# Designing a minibinder for a MazG-like protein

Our target is a bacterial NTP pyrophosphohydrolase MazG-like domain-containing protein.

Target sequence: MDIRQLQAHIKEFDHDPENKQQYFLKLIEEVGELSESIRKDATGQPTEDTIKGTIAEELYDVLYYVCALANVYEIDLEKTHQVKEILNKRKYNR

Starting binder: SAERRREELREQAERIAEKLRRWADEVLAKYERGEPISDGDIFVLRVYLFGYKAALRVLEPEDAEALRRRFRGALRKVREIRRAYEEANQ

This is the structural model for those sequences.
């Protein structure tokens, strides 16, 4: 699954373009959860029984709300990546 | 509707503020039992404090005032934690 597929999936089930600031606050809440998991060094391979509170879970939840926020602003993250890669190659001669 | 969206934003802001309160309570409880305030404790506290301040900025004025009033005690604990941490690291 790629980032466009993830954005499309999230848009299908979780998309309220009139409530943009709520998505931002949801993202911030997940950044807080991630900070707790980093503090605990809660690593490991996630399973249904072990995923809660792990860095893996919280990283995915952050990504989820990044994608949801991008959707309500009508941003294609893959296209944004492609533009940023062009600029980064020029800046760092890569 | 606008009223539904306002209520959802208020509820989300409260979730963030409650996580800040919980974290502050946990850190102070350990500190009162003799554990030093760690860099990790401050790390998490700063993130939730940022979230709390962001919530205040996006809420309607009346909702922000209500949130601030409800969590005034939590903010006093945050200041106490930061003061204790700074004193231990000077």
């Amino acid at each position: 699954m790629d980032i466009r597929q993830l954005q499309a999936h999230i848009k299908e089930f979780d998309h309220d373009p009139e409530n943009k600031q709520q998505y931002f606050l949801k993202l911030i809440e997940e950044v807080g959860e991630l900070s707790e998991s980093i503090r605990k060094d809660a690593t490991g391979q996630p399973t249904e029984d072990t995923i809660k509170g792990t860095i893996a879970e919280e990283l995915y939840d952050v990504l989820y709300y990044v994608c949801a926020l991008a959707n309500v602003y009508e941003i294609d993250l893959e296209k944004t990546h492609q533009v940023k890669e062009i600029l980064n190659k020029r800046k760092y001669n890569r | 509707s606008a009223e539904r969206r306002r209520e959802e934003l208020r509820e989300q802001a409260e979730r963030i503020a409650e996580k800040l309160r919980r974290w502050a309570d946990e850190v102070l409880a350990k500190y009162e039992r003799g554990e030093p305030i760690s860099d990790g404790d401050i790390f998490v506290l700063r993130v939730y404090l940022f979230g709390y301040k962001a919530a205040l900025r996006v809420l309607e004025p009346e909702d922000a005032e209500a949130l601030r009033r409800r969590f005034r005690g939590a903010l006093r604990k945050v200041r106490e934690i930061r003061r204790a941490y700074e004193e231990a690291n000077q």

Every structure and binding outcome here is predicted, not measured.

## Design 1

We begin with V to L at binder position 58, which is likely neutral for binding. On our second helix, valine rests against target Q21 and L25. Leucine also reaches target F24, but the extra reach brings no evident benefit. The starting binder remains our template, meaning the best design so far.

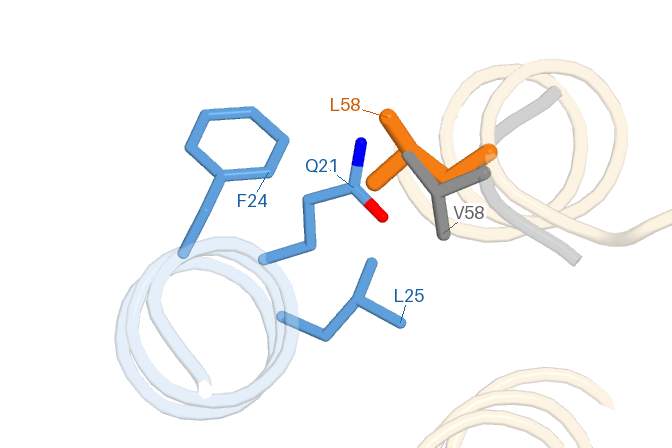
V to L at position 58, with the old side chain gray, the new one orange, and target Q21, F24 and L25 blue. Here and below, any dashes link polar atoms that lie close in one sampled model; only those that persist from model to model count as bonds in the text.

## Design 2

The predicted effect of A to R at position 55, judged against the template, is neutral. Like alanine, arginine touches target L25, and it adds a hydrogen bond to target Q22. Meanwhile, binder R5 and E8 lose their contacts with target N19, so gains and losses may cancel. We keep alanine.

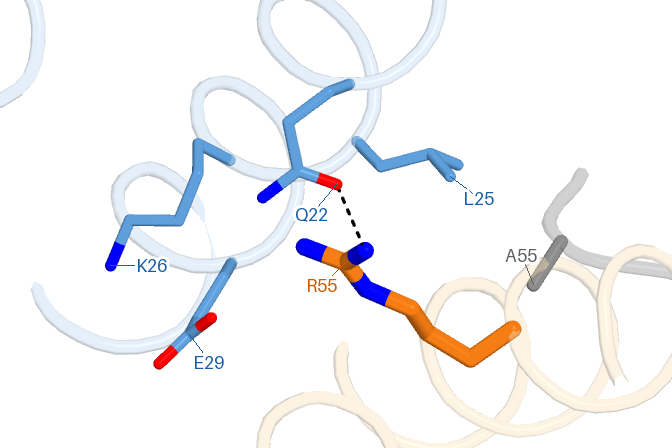
A to R at position 55, with target Q22, L25, K26 and E29.

## Design 3

Under V to L at position 47 and V to Q at position 58, predicted affinity moves downward. In the template, these second-helix valines meet target V31 and S35, and Q21 and L25, respectively. The variant cannot be placed reliably on the target, so we have no new contacts to read and cannot blame either replacement alone.

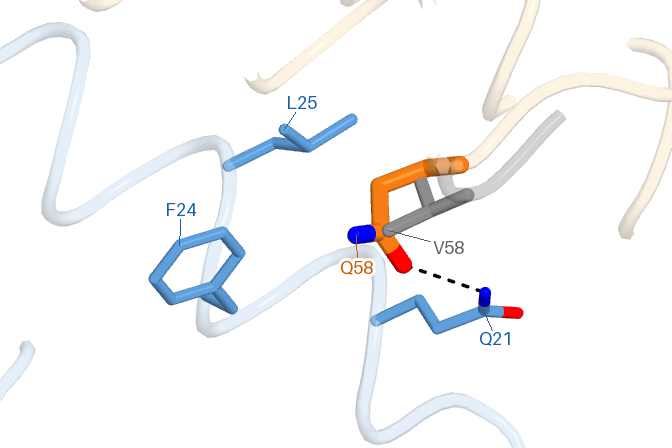
V to Q at position 58, with target Q21, F24 and L25.

## Design 4

With G to D at position 40, the design likely ranks below the template as a binder. This second-helix glycine only grazes target R39. You might expect aspartate to pair with that arginine, but no dependable binding arrangement emerges, and the contacts leave the loss unexplained.

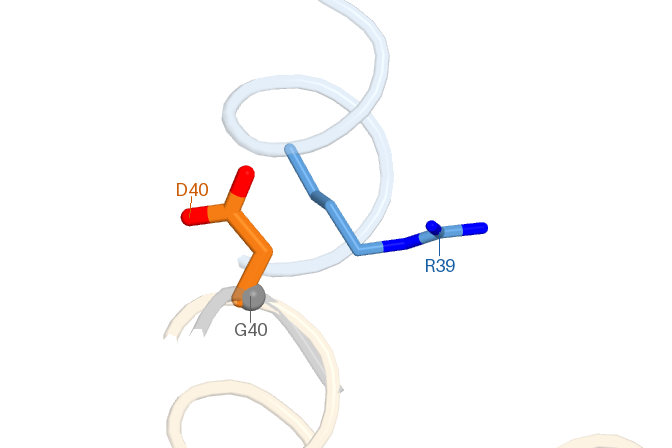
G to D at position 40, with target R39.

## Design 5

For the variant with A to I at position 55, predicted affinity decreases. Alanine sits against target L25, whereas isoleucine leaves the binder's placement uncertain. Remember that arginine is tolerated here, so size alone is a poor explanation. Perhaps isoleucine's branch near the backbone crowds a spot that flexible arginine can bend away from.

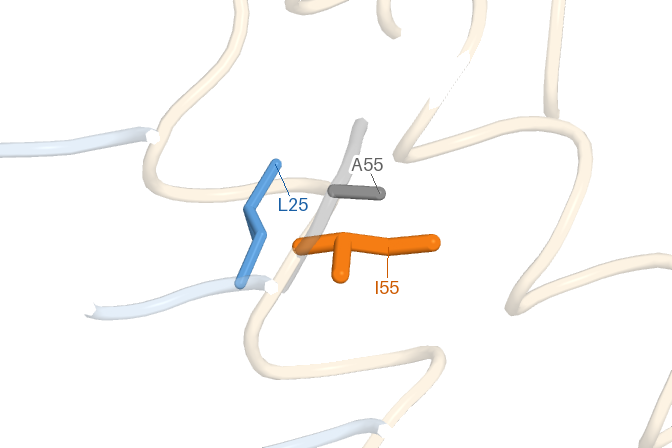
A to I at position 55, with target L25.

## Design 6

Q to T at position 12 is likely a large benefit for binding relative to the template. We are now on the first helix, where both residues lie against target L25 and K26. Glutamine hydrogen-bonds to target E29, while the shorter threonine bonds to target Q22.

Nearby, binder R5 gains a salt bridge with target D16, and binder E8 no longer sits close to that like charge. Threonine may let this helix seat more comfortably. This design becomes our template.

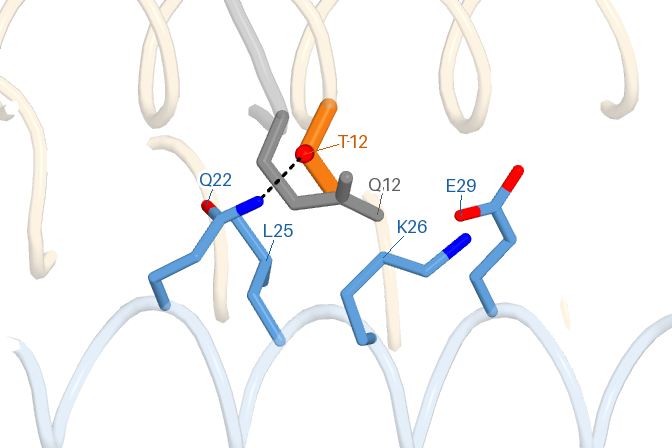
Q to T at position 12, with target Q22, L25, K26 and E29.

## Design 7

The effect of T to E at position 12 is a large reduction in predicted binding. Glutamate still touches target L25 and K26, but gives up the bond to Q22 and puts negative charge beside E29. Binder R5 also loses its salt bridge with target D16. Repulsion plausibly compounds the lost hydrogen bond, and threonine stays.

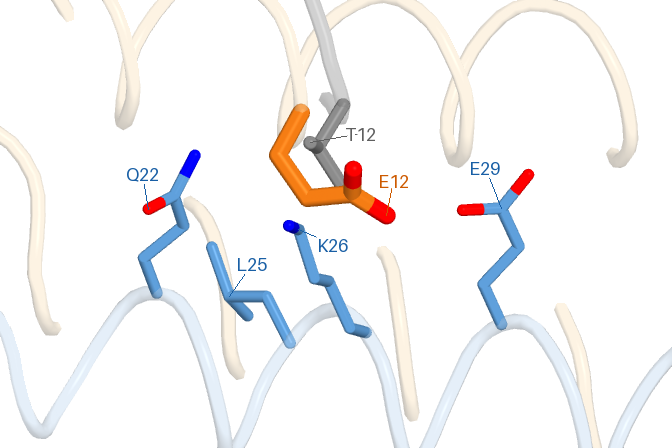
T to E at position 12, with target Q22, L25, K26 and E29.

## Design 8

Under W to Q at position 23 and K to R at position 77, computed affinity moves upward. On the first helix, tryptophan simply leans on target E36 and R39. Glutamine hydrogen-bonds to both, as suits an amide that can donate and accept.

Position 77, on the third helix, has no persistent target contact before or after. That makes glutamine the easier explanation, but the replacements are never tested apart. Both enter the template.

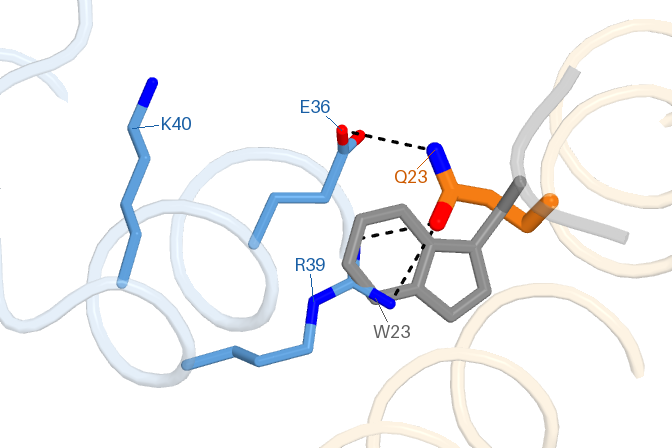
W to Q at position 23, with target E36, R39 and K40.

## Design 9

With T to Y at position 12, the binder likely ranks far below the template. Tyrosine covers target Q22, L25 and K26 without making threonine's hydrogen bond. Binder R5 loses its salt bridge to target D16, and binder E8 again approaches that acid. The ring may be too bulky to preserve the helix's seating.

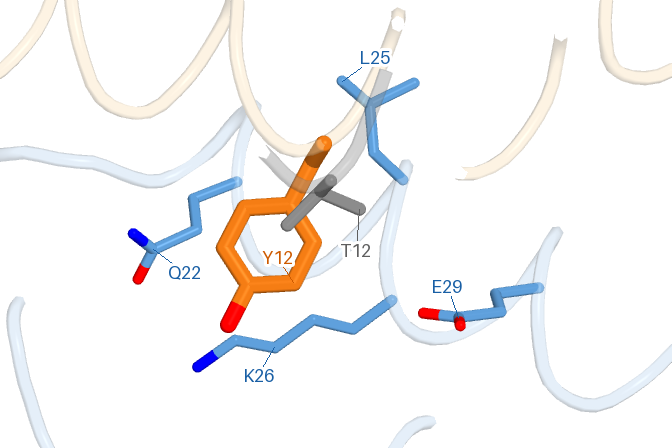
T to Y at position 12, with target Q22, L25, K26 and E29.

## Design 10

On reverting T to Q at position 12, predicted affinity decreases. The hydrogen bond switches from target Q22 back to E29, and binder R5 loses its salt bridge with target D16. So the preference for threonine seems to hold in the updated template.

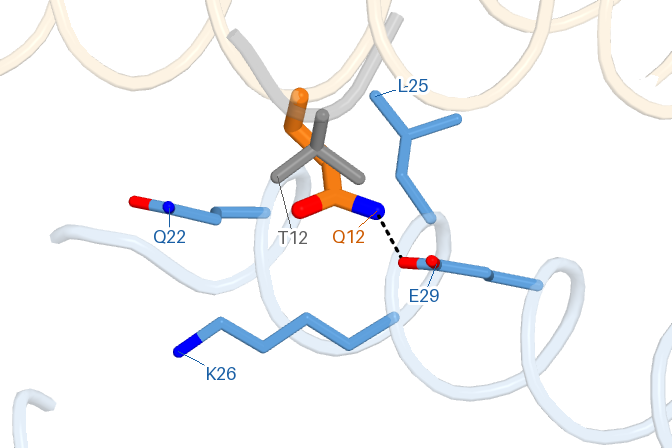
T to Q at position 12, with target Q22, L25, K26 and E29.

## Design 11

Together, R to Y at position 15 and G to F at position 51 are likely very detrimental to binding. In the template, first-helix R15 forms a salt bridge with target E29, and second-helix G51 just brushes target L25 and I28. The variant yields no trustworthy complex. Losing the charge could hurt, as could forcing a ring into glycine's space, but we cannot separate them.

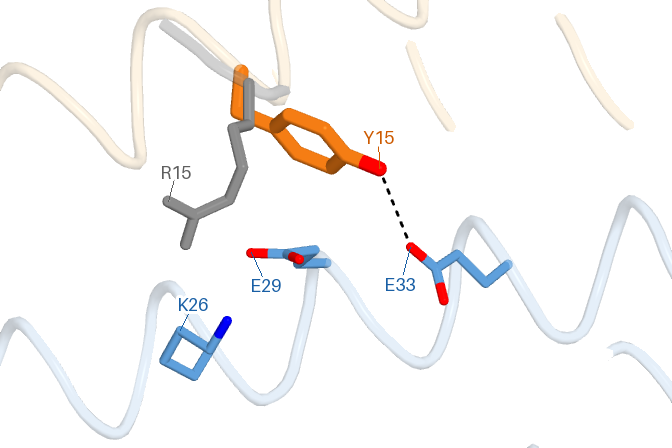
R to Y at position 15, with target K26, E29 and E33.

## Design 12

The predicted effect of V to E at position 44 is a reduction in binding. This second-helix valine nestles among target S35, E36 and R39. Glutamate gains a salt bridge to that arginine but sits near the negative E36, and binder Q23 loses its hydrogen bonds to both. The new charge pair apparently cannot repay the disruption, so valine stays.

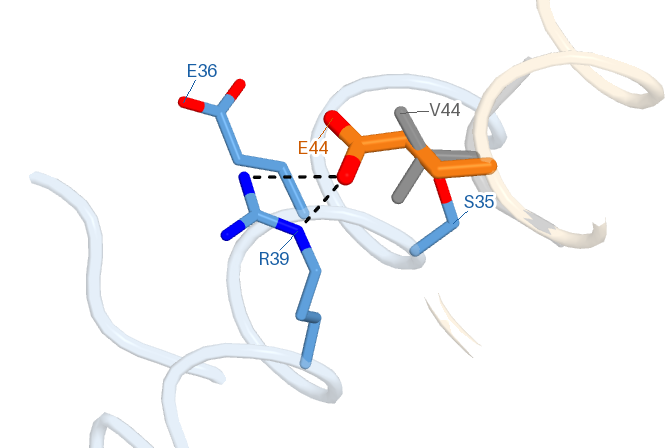
V to E at position 44, with target S35, E36 and R39.

## Design 13

Under T to M at position 12 and V to N at position 44, modelled affinity moves sharply downward. We get no reliable picture of the new interface. Methionine lacks the hydroxyl that bonds to target Q22, and asparagine puts a polar group where valine meets target S35, E36 and R39. Either or both could be responsible.

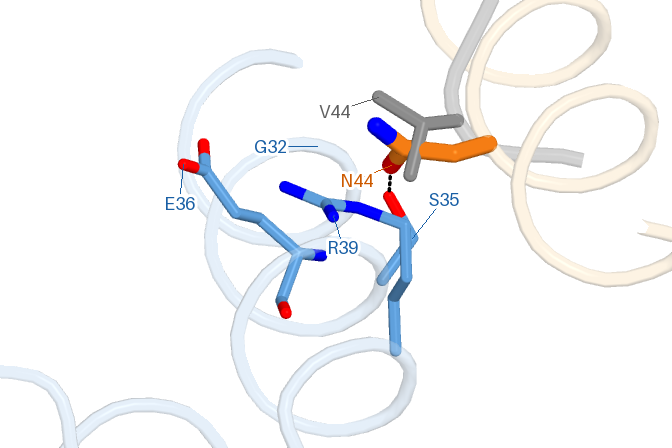
V to N at position 44, with target G32, S35, E36 and R39.

## Design 14

With A to V at position 54, the binder likely ranks above the template. From the second helix, alanine scarcely reaches target F24 and L25. Valine settles against both, and against target I28 too. Its extra methyl groups probably fill spare room over this hydrophobic patch. We carry it forward in the new template.

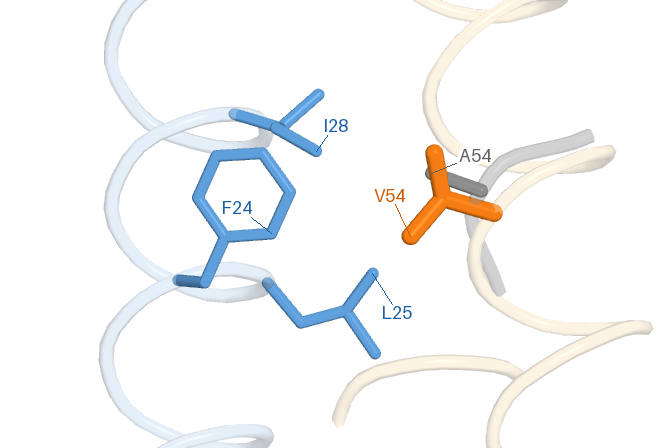
A to V at position 54, with target F24, L25 and I28.

## Design 15

For the variant with L to S at position 9 and V to T at position 44, predicted affinity decreases steeply. First-helix L9 rests on target Q22, and serine hydrogen-bonds there instead. Likewise, threonine trades valine's packing against target S35, E36 and R39 for a hydrogen bond to S35. These bonds seem poor compensation for lost nonpolar contact, though we cannot apportion the cost.

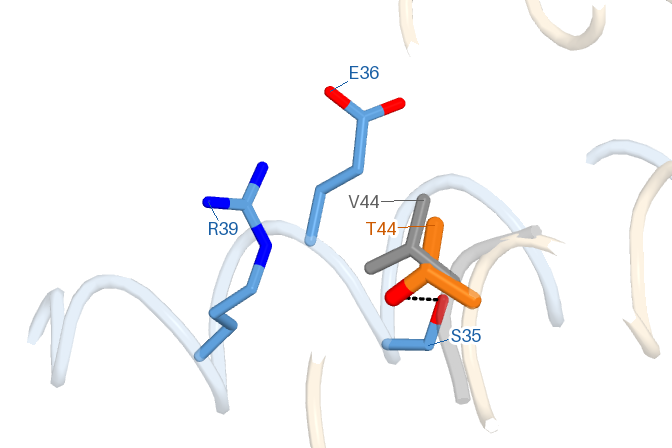
V to T at position 44, with target S35, E36 and R39.

## Design 16

V to I at position 58 is likely neutral for binding relative to the template. Both side chains touch target Q21. As with leucine earlier, a little more hydrocarbon seems to be accommodated without adding anything useful, and we keep valine.

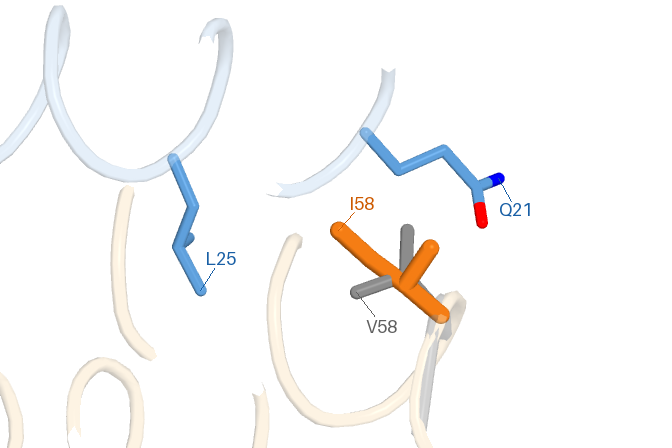
V to I at position 58, with target Q21 and L25.

## Design 17

The joint effect of Y to D at position 48 and V to T at position 58 is a reduction in predicted binding. Second-helix Y48 lies over target G32 and E36, hydrogen-bonding to E36 and to the backbone of G32 and E33. Aspartate hardly reaches the surface, and threonine only skims target Q21 and L25. Losing tyrosine's contacts is a plausible cause, but both replacements may contribute.

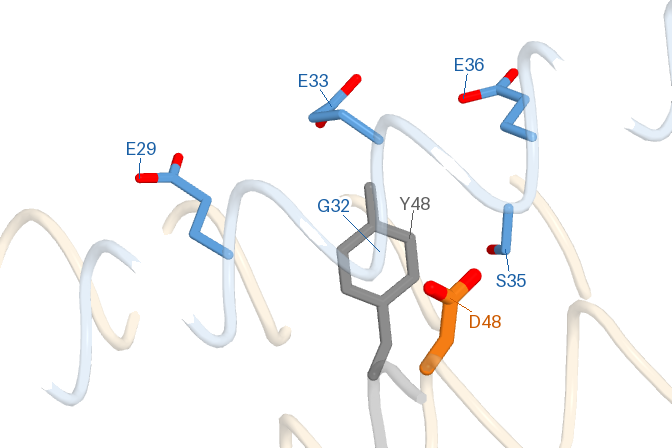
Y to D at position 48, with target G32, E33, S35 and E36.

## Design 18

Under T to Q at position 12, now in the template carrying V54, expected affinity moves downward. Glutamine touches target Q22 but again hydrogen-bonds to target E29, while binder E8 approaches the like-charged target D16. Merely touching Q22 appears to be no substitute for threonine's fit.

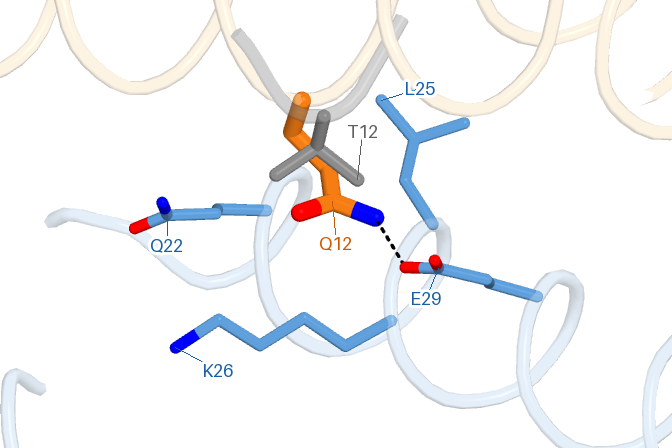
T to Q at position 12, with target Q22, L25, K26 and E29.

## What this target wants

Our best is design 14, predicted to bind far better than the start, with a confidently modelled interface. It carries Q to T at position 12, W to Q at position 23, A to V at position 54 and K to R at position 77.

Final binder: SAERRREELRETAERIAEKLRRQADEVLAKYERGEPISDGDIFVLRVYLFGYKVALRVLEPEDAEALRRRFRGALRRVREIRRAYEEANQ

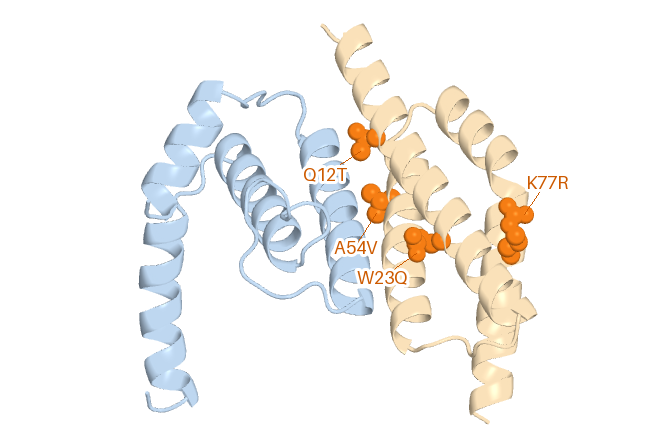
The final complex, with the target pale blue, the binder pale orange, and side chains that differ from the start as orange spheres.

On the binder's first helix, the predictions favor small, polar T12, hydrogen-bonded to target Q22. They also favor an amide at position 23 facing target E36 and R39, though we only see it alongside R77. Binder R5, R15 and K19 supply salt bridges to the target's acidic residues.

On the second helix, they favor compact hydrophobic side chains: V54 against target F24, L25 and I28, and V44 against target S35, E36 and R39. Binder Y48 contributes both ring packing and hydrogen bonds, while position 58 accepts valine, leucine or isoleucine.

Finally, the predictions argue against glutamine, glutamate or tyrosine at position 12, aspartate at 40, glutamate at 44 and isoleucine at 55. The paired replacements also caution against giving up aliphatic packing at positions 9 and 44, even when new hydrogen bonds appear.